The binder in these designs covers a patch of the mannose-specific EIIAB component of the bacterial phosphotransferase system. The patch is formed by two helical stretches and nearby loops, and it mixes hydrophobic side chains with polar and charged ones.

Target sequence: MNIVLARIDDRLIHGQVVTTWAKETKCERIIVCNDEISRDTIRKTLLTQVAPPGITASVVDIDKTIRVYNNPKYAETRALLLFTNPTDVLRLVEGGVGIKSVNIGGMSFKEGKRQITKVVSVNEQDVKAFQELHNRGVELEIRKVTSDSKVDLMSVLNGGH

The starting design is a 63-residue minibinder with two helices: NREMIRQEIAFLEKYLRLVEKALKKYEEKYRKKKTKKLKAQVEEAEGYERETKAEIARLRAML

Folding the sequences together gives this model.
Amino acid sequence: MNIVLARIDDRLIHGQVVTTWAKETKCERIIVCNDEISRDTIRKTLLTQVAPPGITASVVDIDKTIRVYNNPKYAETRALLLFTNPTDVLRLVEGGVGIKSVNIGGMSFKEGKRQITKVVSVNEQDVKAFQELHNRGVELEIRKVTSDSKVDLMSVLNGGH
Amino acid sequence: NREMIRQEIAFLEKYLRLVEKALKKYEEKYRKKKTKKLKAQVEEAEGYERETKAEIARLRAML
Repeated sequence: MNIVLARIDDRLIHGQVVTTWAKETKCERIIVCNDEISRDTIRKTLLTQVAPPGITASVVDIDKTIRVYNNPKYAETRALLLFTNPTDVLRLVEGGVGIKSVNIGGMSFKEGKRQITKVVSVNEQDVKAFQELHNRGVELEIRKVTSDSKVDLMSVLNGGH
Repeated sequence: NREMIRQEIAFLEKYLRLVEKALKKYEEKYRKKKTKKLKAQVEEAEGYERETKAEIARLRAML
């Protein structure tokens, strides 16, 4: 699997993914990597049906994503990986998936999270996962759209109360 | 560019129809078995519906 983008965006497949990131990366596939959503047939059907012409969308659990990454059948497949959280990214990296950079496009505020930017909110588990990804040499950069300048996630992670 | 705005609106209208279909299915399941998980899924889908409608309205106002 040729990972052209690894993006955290808890809204998953929406206009920004289709109109900017998918076009910019020229991906063939969008893979939503999530255990819970992979077991939700309603949510899977929604996410697979919103793919634009020429792009296949799928929802795959984390363990299966690792297996697909290592499958020679998909070695040349240009894939955009979508995640709702950094813990699942770390699970792929711990499983030997070659992710060198993660784009943080959006992590919605909800109870139990603190806002660190206008588009990123984190809980304690998110912070631990981001720290471990950073310690493994993974670039962590915040951009909502392709034309944004990168913001280093680690530089803002301890902000916001 | 007006053409890019129209393309975004067309995508969001397709997405909205799919969200509304998903919302109806979650509501049917919730009516049959009132679990906290299904209630949360209904509320999440309602949130997606509201956000999508608001974004379509915003983009239409730019035309």

All structures and binding outcomes here are computed, and none has been checked by experiment. Each design is made from the parent sequence, meaning the best so far, and compared with it.

## Design 1: Ala22

The first substitution is alanine 22 to tryptophan, in the binder's first helix, where the alanine just grazes the target's Leu46. In silico, affinity falls far below that of the parent sequence. The variant cannot be placed reliably on the target, perhaps because the large indole ring needs more room than this spot offers.

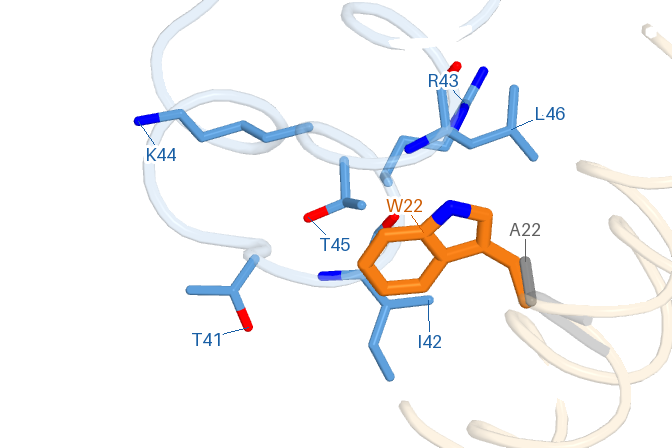
Alanine 22 to tryptophan, overlaid on the parent's pose near target Ile42, Thr45 and Leu46, with the old side chain gray, the new one orange and target residues blue. The close-ups each come from a single predicted structure, whose polar contacts are dashed; a bond that most other predictions lack is treated as absent in the text.

## Design 2: Tyr26

One turn along, the binder's Tyr26 rests against the target's Ile42. With tyrosine 26 changed to tryptophan, predicted binding is greatly diminished. No dependable complex emerges, which suggests that the tyrosine's particular shape matters more than simply having an aromatic ring.

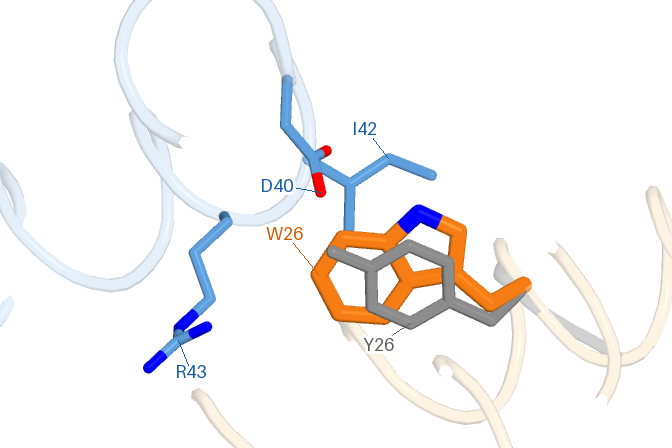
Tyrosine 26 to tryptophan, overlaid on the parent's pose beside target Asp40, Ile42 and Arg43.

## Design 3: Lys29

Next comes lysine 29 to tryptophan, at a first-helix position with no lasting target contact. The predicted result, in brief, is much worse. The binder's placement becomes uncertain, and with no known contact to lose, the interface offers no explanation.

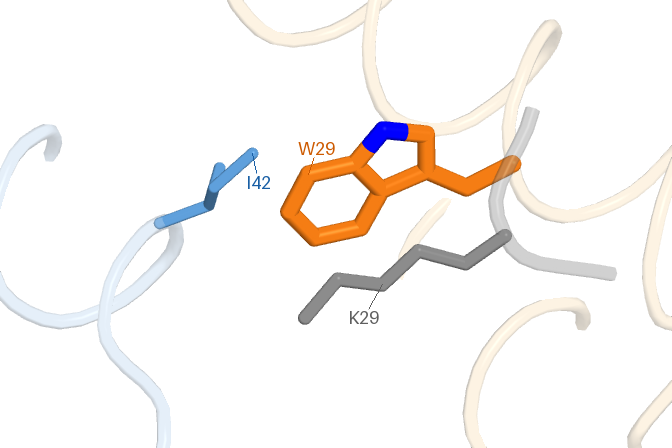
Lysine 29 to tryptophan, shown with target Ile42.

## Design 4: Phe11

Phenylalanine 11 to methionine replaces a first-helix ring that lies against the target's His14, Gly15 and Val18. The calculations indicate that this strongly disfavors complex formation, leaving no clear binding arrangement. Glycine has no side chain, so it exposes backbone that a flat ring may cover better than a flexible methionine.

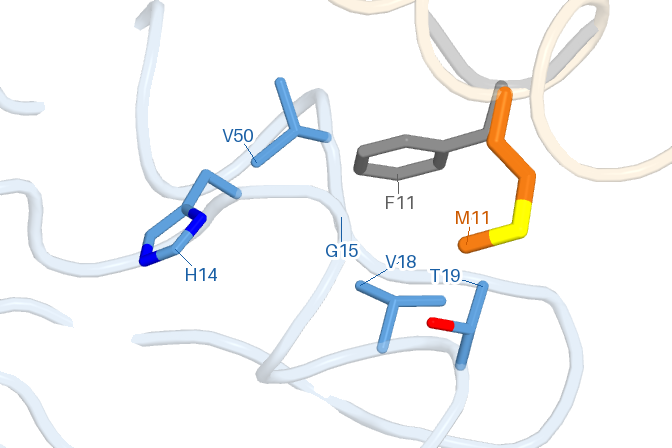
Phenylalanine 11 to methionine, overlaid on the parent's pose near target His14, Gly15 and Val18.

## Design 5: Val19

The binder's Val19, also in the first helix, sits against the target's Leu46. All told, changing valine 19 to tyrosine is expected to weaken binding greatly. The complex is no longer well defined, plausibly because a long aromatic side chain crowds a space suited to compact valine.

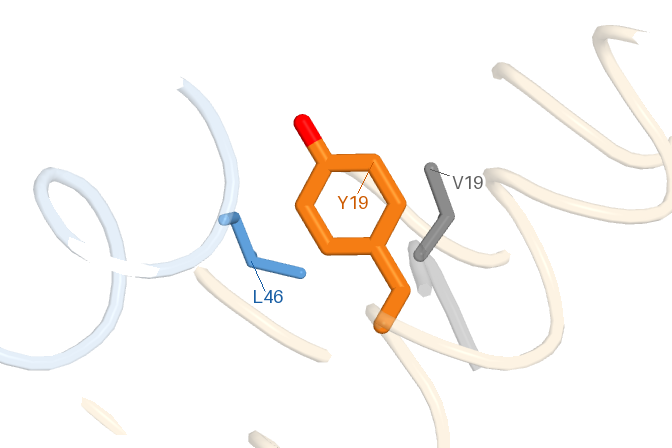
Valine 19 to tyrosine, next to target Leu46.

## Design 6: Tyr26

Tyrosine 26 to methionine puts a flexible chain in place of the ring that meets the target's Ile42. Computed affinity declines steeply, and the binder has no trustworthy position. Since tryptophan also fares badly here, hydrophobicity alone seems insufficient to replace this tyrosine.

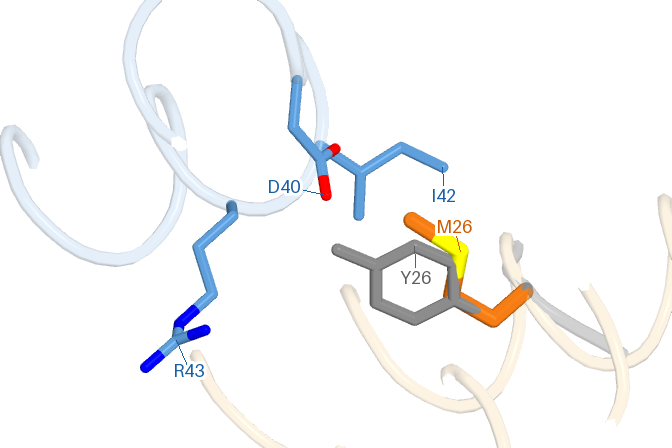
Tyrosine 26 to methionine, overlaid on the parent's pose beside target Asp40, Ile42 and Arg43.

## Design 7: Tyr15

The binder's Tyr15 reaches from the first helix to the target's Leu46 and Val50. With tyrosine 15 changed to lysine, modelled binding drops sharply. No convincing complex forms. The likely cost is trading a broad ring for a charged group, which these hydrocarbon side chains cannot compensate for lost water.

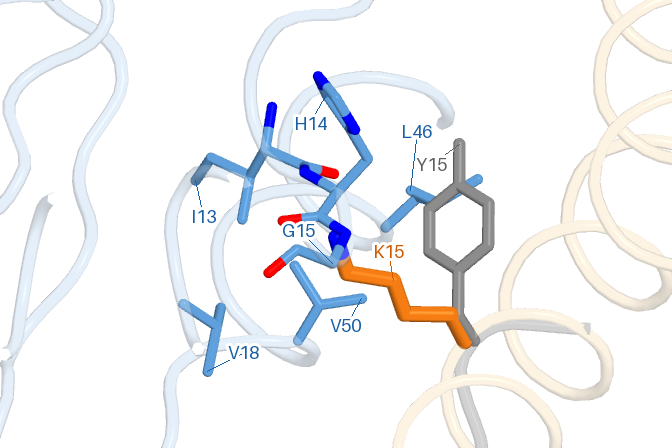
Tyrosine 15 to lysine, overlaid on the parent's pose near target Leu46 and Val50.

## Design 8: Leu18

Leucine 18 to phenylalanine enlarges a first-helix side chain that leans on the target's Gln49 and Val50. Summed up, the prediction is far worse. The binder finds no settled position, possibly because a rigid ring cannot follow the surface as branched leucine does.

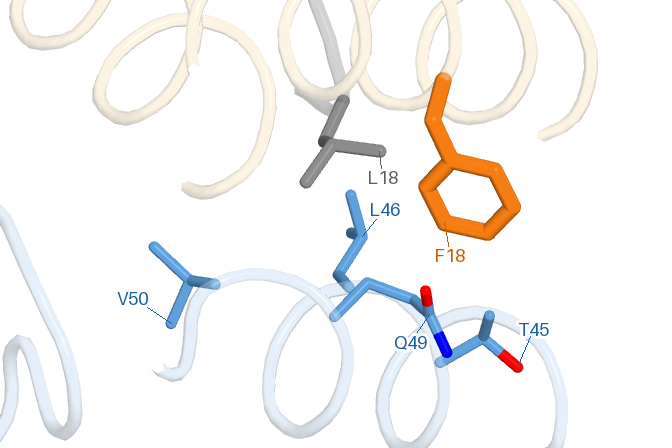
Leucine 18 to phenylalanine, among target Thr45, Leu46, Gln49 and Val50.

## Design 9: Glu44

In the binder's second helix, Glu44 has no consistent contact with the target. The calculations indicate that glutamate 44 to glutamine favors complex formation, and this design becomes the parent sequence.

The glutamine lightly brushes the target's Asp40 and Ile42. Such faint contact explains little, so the benefit may come from removing a negative charge near the aspartate while keeping a polar side chain of similar size.

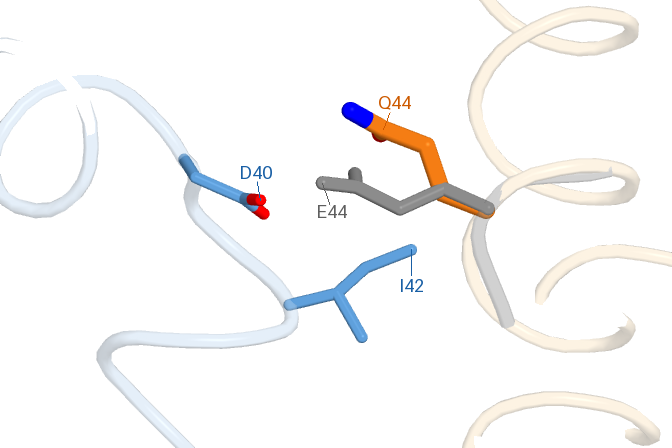
Glutamate 44 to glutamine near target Asp40 and Ile42, with the old binder overlaid on the new pose.

## Design 10: Glu8

Glutamate 8 to alanine shortens a first-helix side chain that hydrogen bonds to the backbone of the target's Gly15. Overall, the variant is predicted to bind much more weakly, and its placement is unresolved. Alanine's methyl group cannot make that bond, which probably helps hold this end of the helix in place.

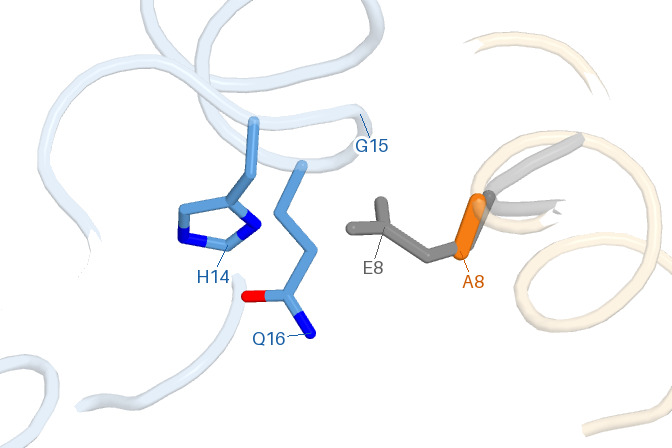
Glutamate 8 to alanine, overlaid on the parent's pose by target His14, Gly15 and Gln16.

## Design 11: Gln7

The binder's neighboring Gln7 only skims the target's Thr19. On changing glutamine 7 to phenylalanine, computed affinity declines relative to the parent sequence.

The ring settles against the target's Gln16, and elsewhere the binder's Gln44 gains a hydrogen bond to target Asp40. These added contacts do not account for the decline, though a hydrophobic ring may be a poor match for polar neighbors.

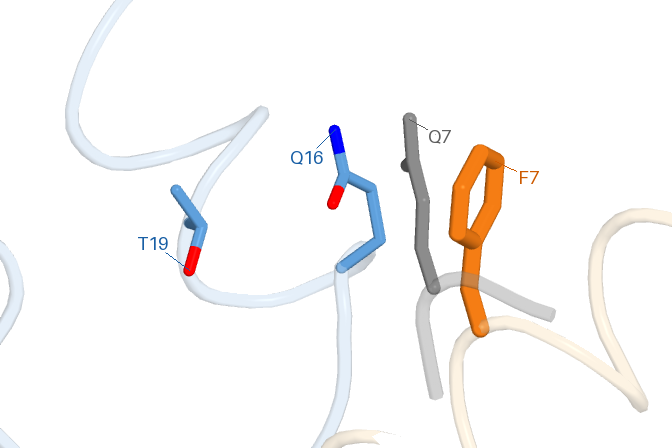
Glutamine 7 to phenylalanine, near target Gln16 and Thr19.

## Design 12: Gln7 and Arg58

This design combines glutamine 7 to tyrosine with arginine 58 to isoleucine. The glutamine grazes the target's Thr19, while the arginine, in the second helix, has no stable target contact. Predicted binding is diminished.

The tyrosine lies against the target's Gln16, and the isoleucine makes no lasting contact. The result echoes phenylalanine at position 7, but the two substitutions cannot be judged separately.

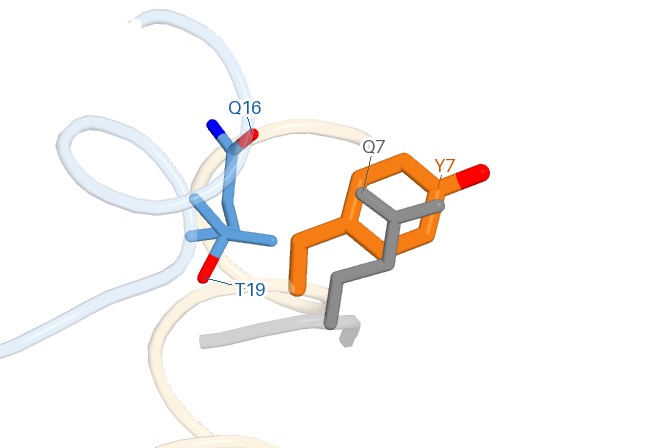
Glutamine 7 to tyrosine, near target Gln16 and Thr19.

## Design 13: Ala22 and Gln41

Here alanine 22 to leucine accompanies glutamine 41 to asparagine. In the current parent sequence, Ala22 has no steady hold on the target, and the second helix's Gln41 rests on target Ile42. In a word, the prediction is better, and both substitutions carry forward.

Leu22 nestles against the target's Thr45 and Leu46, while Asn41 keeps the Ile42 contact. The binder's Gln44 also closes onto Ile42, and its Tyr48 onto target Asp40. Leucine plausibly fills a space too tight for tryptophan, although neither substitution is tested alone.

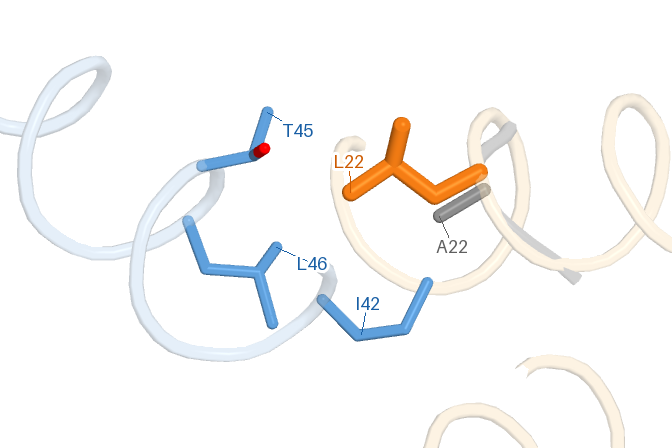
Alanine 22 to leucine, beside target Ile42, Thr45 and Leu46.

## Design 14: Glu8 and Leu18

Glutamate 8 to lysine is paired with leucine 18 to glutamate. In the parent sequence, the glutamate bonds to the target's Gly15 backbone and the leucine meets target Gln49. The calculations indicate that the pair strongly disfavors binding.

Lys8 loses the hydrogen bond and brings a positive charge close to the target's Arg11. Glu18 makes only glancing contact with target Leu46, Gln49 and Val50. The binder's Met4 also parts from target Gln16, and its Tyr48 from Asp40. Charge repulsion and poorer hydrophobic packing could both contribute.

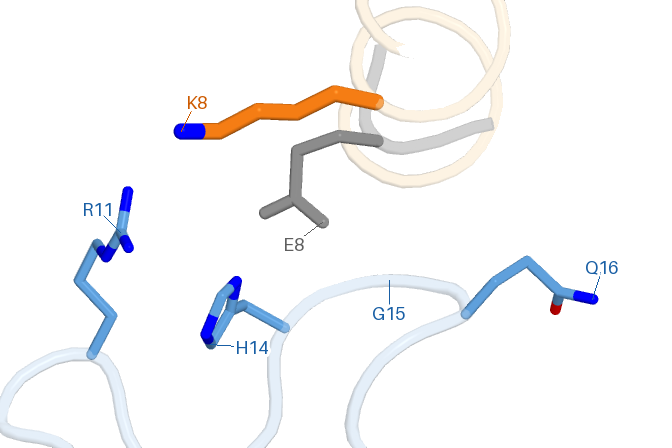
Glutamate 8 to lysine, near target Arg11, His14, Gly15 and Gln16.

## Design 15: Ala45

Alanine 45 to isoleucine enlarges a second-helix residue already touching the target's Ile42. All told, the variant is expected to bind more strongly, and it becomes the parent sequence.

Ile45 keeps that contact, presumably with more hydrophobic surface to offer. The binder's Leu18 now reaches target Val50, its Leu22 reaches Ile42, and its Gln44 hydrogen bonds to Asp40. In exchange, the binder's Tyr48 gives up its hydrogen bond and packing with Asp40.

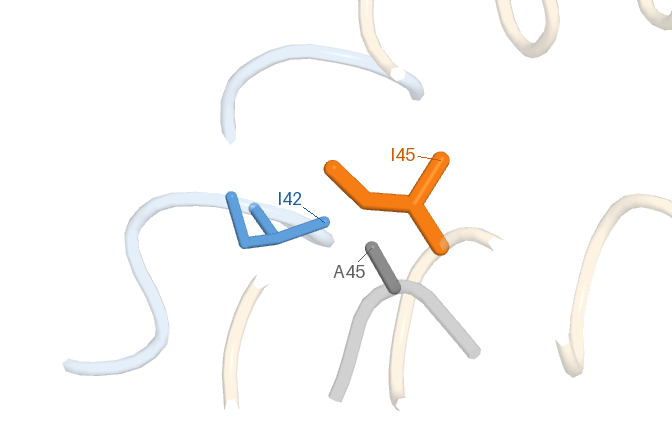
Alanine 45 to isoleucine, against target Ile42.

## Design 16: Phe11

Phenylalanine 11 to tyrosine adds a hydroxyl to a ring that now contacts the target's Ile13, His14, Gly15 and Val50. In silico, affinity declines.

The tyrosine stays against His14, Gly15 and Val50, but swaps packing with Ile13 for a hydrogen bond to its backbone. That bond may not repay the cost of taking the hydroxyl out of water and fitting it in.

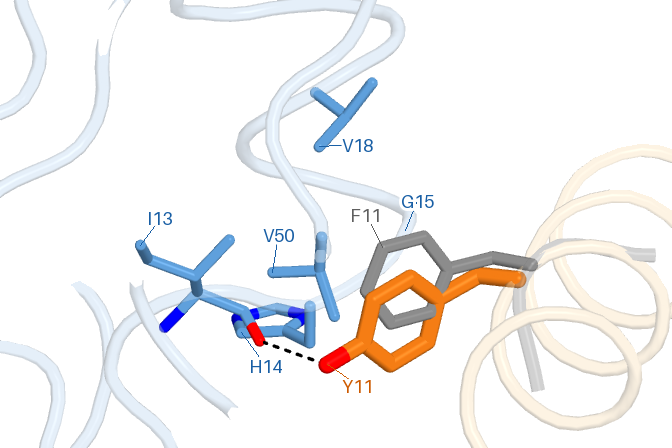
Phenylalanine 11 to tyrosine, among target Ile13, His14, Gly15, Val18 and Val50.

## Design 17: Phe11

Phenylalanine 11 to valine puts a small branched side chain at the same site, by target Ile13, His14, Gly15 and Val50. Predicted binding is greatly diminished.

Valine reaches only Gly15. The binder's Glu8 also loses its backbone hydrogen bond, and its Leu22 leaves target Ile42. Together with the methionine and tyrosine results, this suggests that a plain aromatic ring both fills the site and steadies the helix.

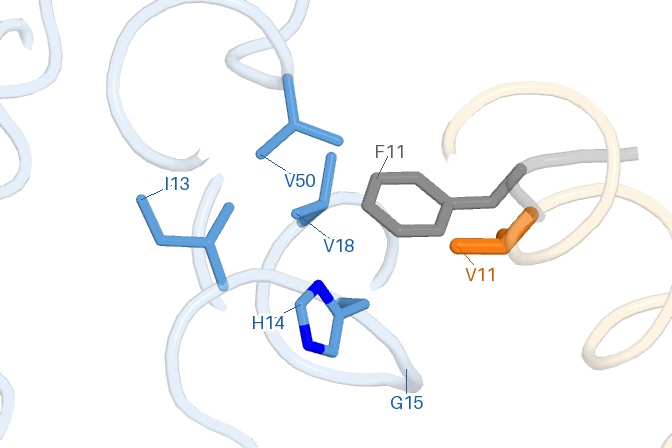
Phenylalanine 11 to valine, among target Ile13, His14, Gly15, Val18 and Val50.

## Design 18: Glu8 and Ile45

Glutamate 8 to glutamine neutralizes the side chain bonded to the target's Gly15 backbone, while isoleucine 45 to tryptophan adds bulk against target Ile42. The computed verdict is far worse, with no reliable placement of the binder. Losing the charge, crowding Ile42, or both could be responsible.

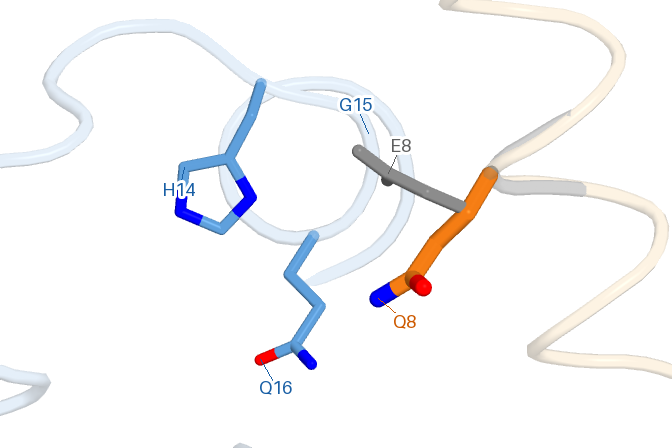
Glutamate 8 to glutamine, overlaid on the parent's pose by target His14, Gly15 and Gln16.

## The overall best

Design 15 is the best, with a confidently modelled interface and predicted binding far better than at the start. It carries alanine 22 to leucine, glutamine 41 to asparagine, glutamate 44 to glutamine and alanine 45 to isoleucine.

Final sequence: NREMIRQEIAFLEKYLRLVEKLLKKYEEKYRKKKTKKLKANVEQIEGYERETKAEIARLRAML

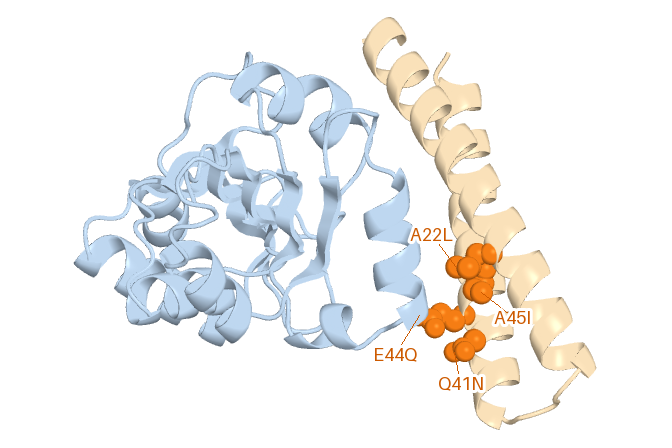
The whole final complex, with the target pale blue, the binder pale orange and the side chains that differ from the start as orange spheres.

## What this target wants

The predictions favor closely fitted hydrophobic cover over the target's Ile42, Leu46 and Val50. The binder's first helix supplies tyrosines at 15 and 26, leucines at 18 and 22, and a compact valine at 19. Its second helix gathers Asn41, Gln44, Ile45 and Tyr48 around Ile42, with Tyr48 also reaching Leu46. Isoleucine is preferred to alanine at 45, and neutral glutamine to glutamate at 44, beside target Asp40.

At the other end, the predictions favor phenylalanine at binder position 11, over target Ile13, His14, Gly15 and Val50, and glutamate at 8, bonded to the Gly15 backbone. Every design that replaces either fares worse, though some changes at 8 come paired with others.

They disfavor tryptophan at binder positions 22, 26 and 29, aromatic rings at 7, 18 and 19, methionine at 26 and lysine at 15. Less certainly, they warn against tryptophan at 45, glutamate at 18 and a positive charge near the target's Arg11. Where the modelled binder has room to grow, medium-sized aliphatic side chains appear to suit this surface best.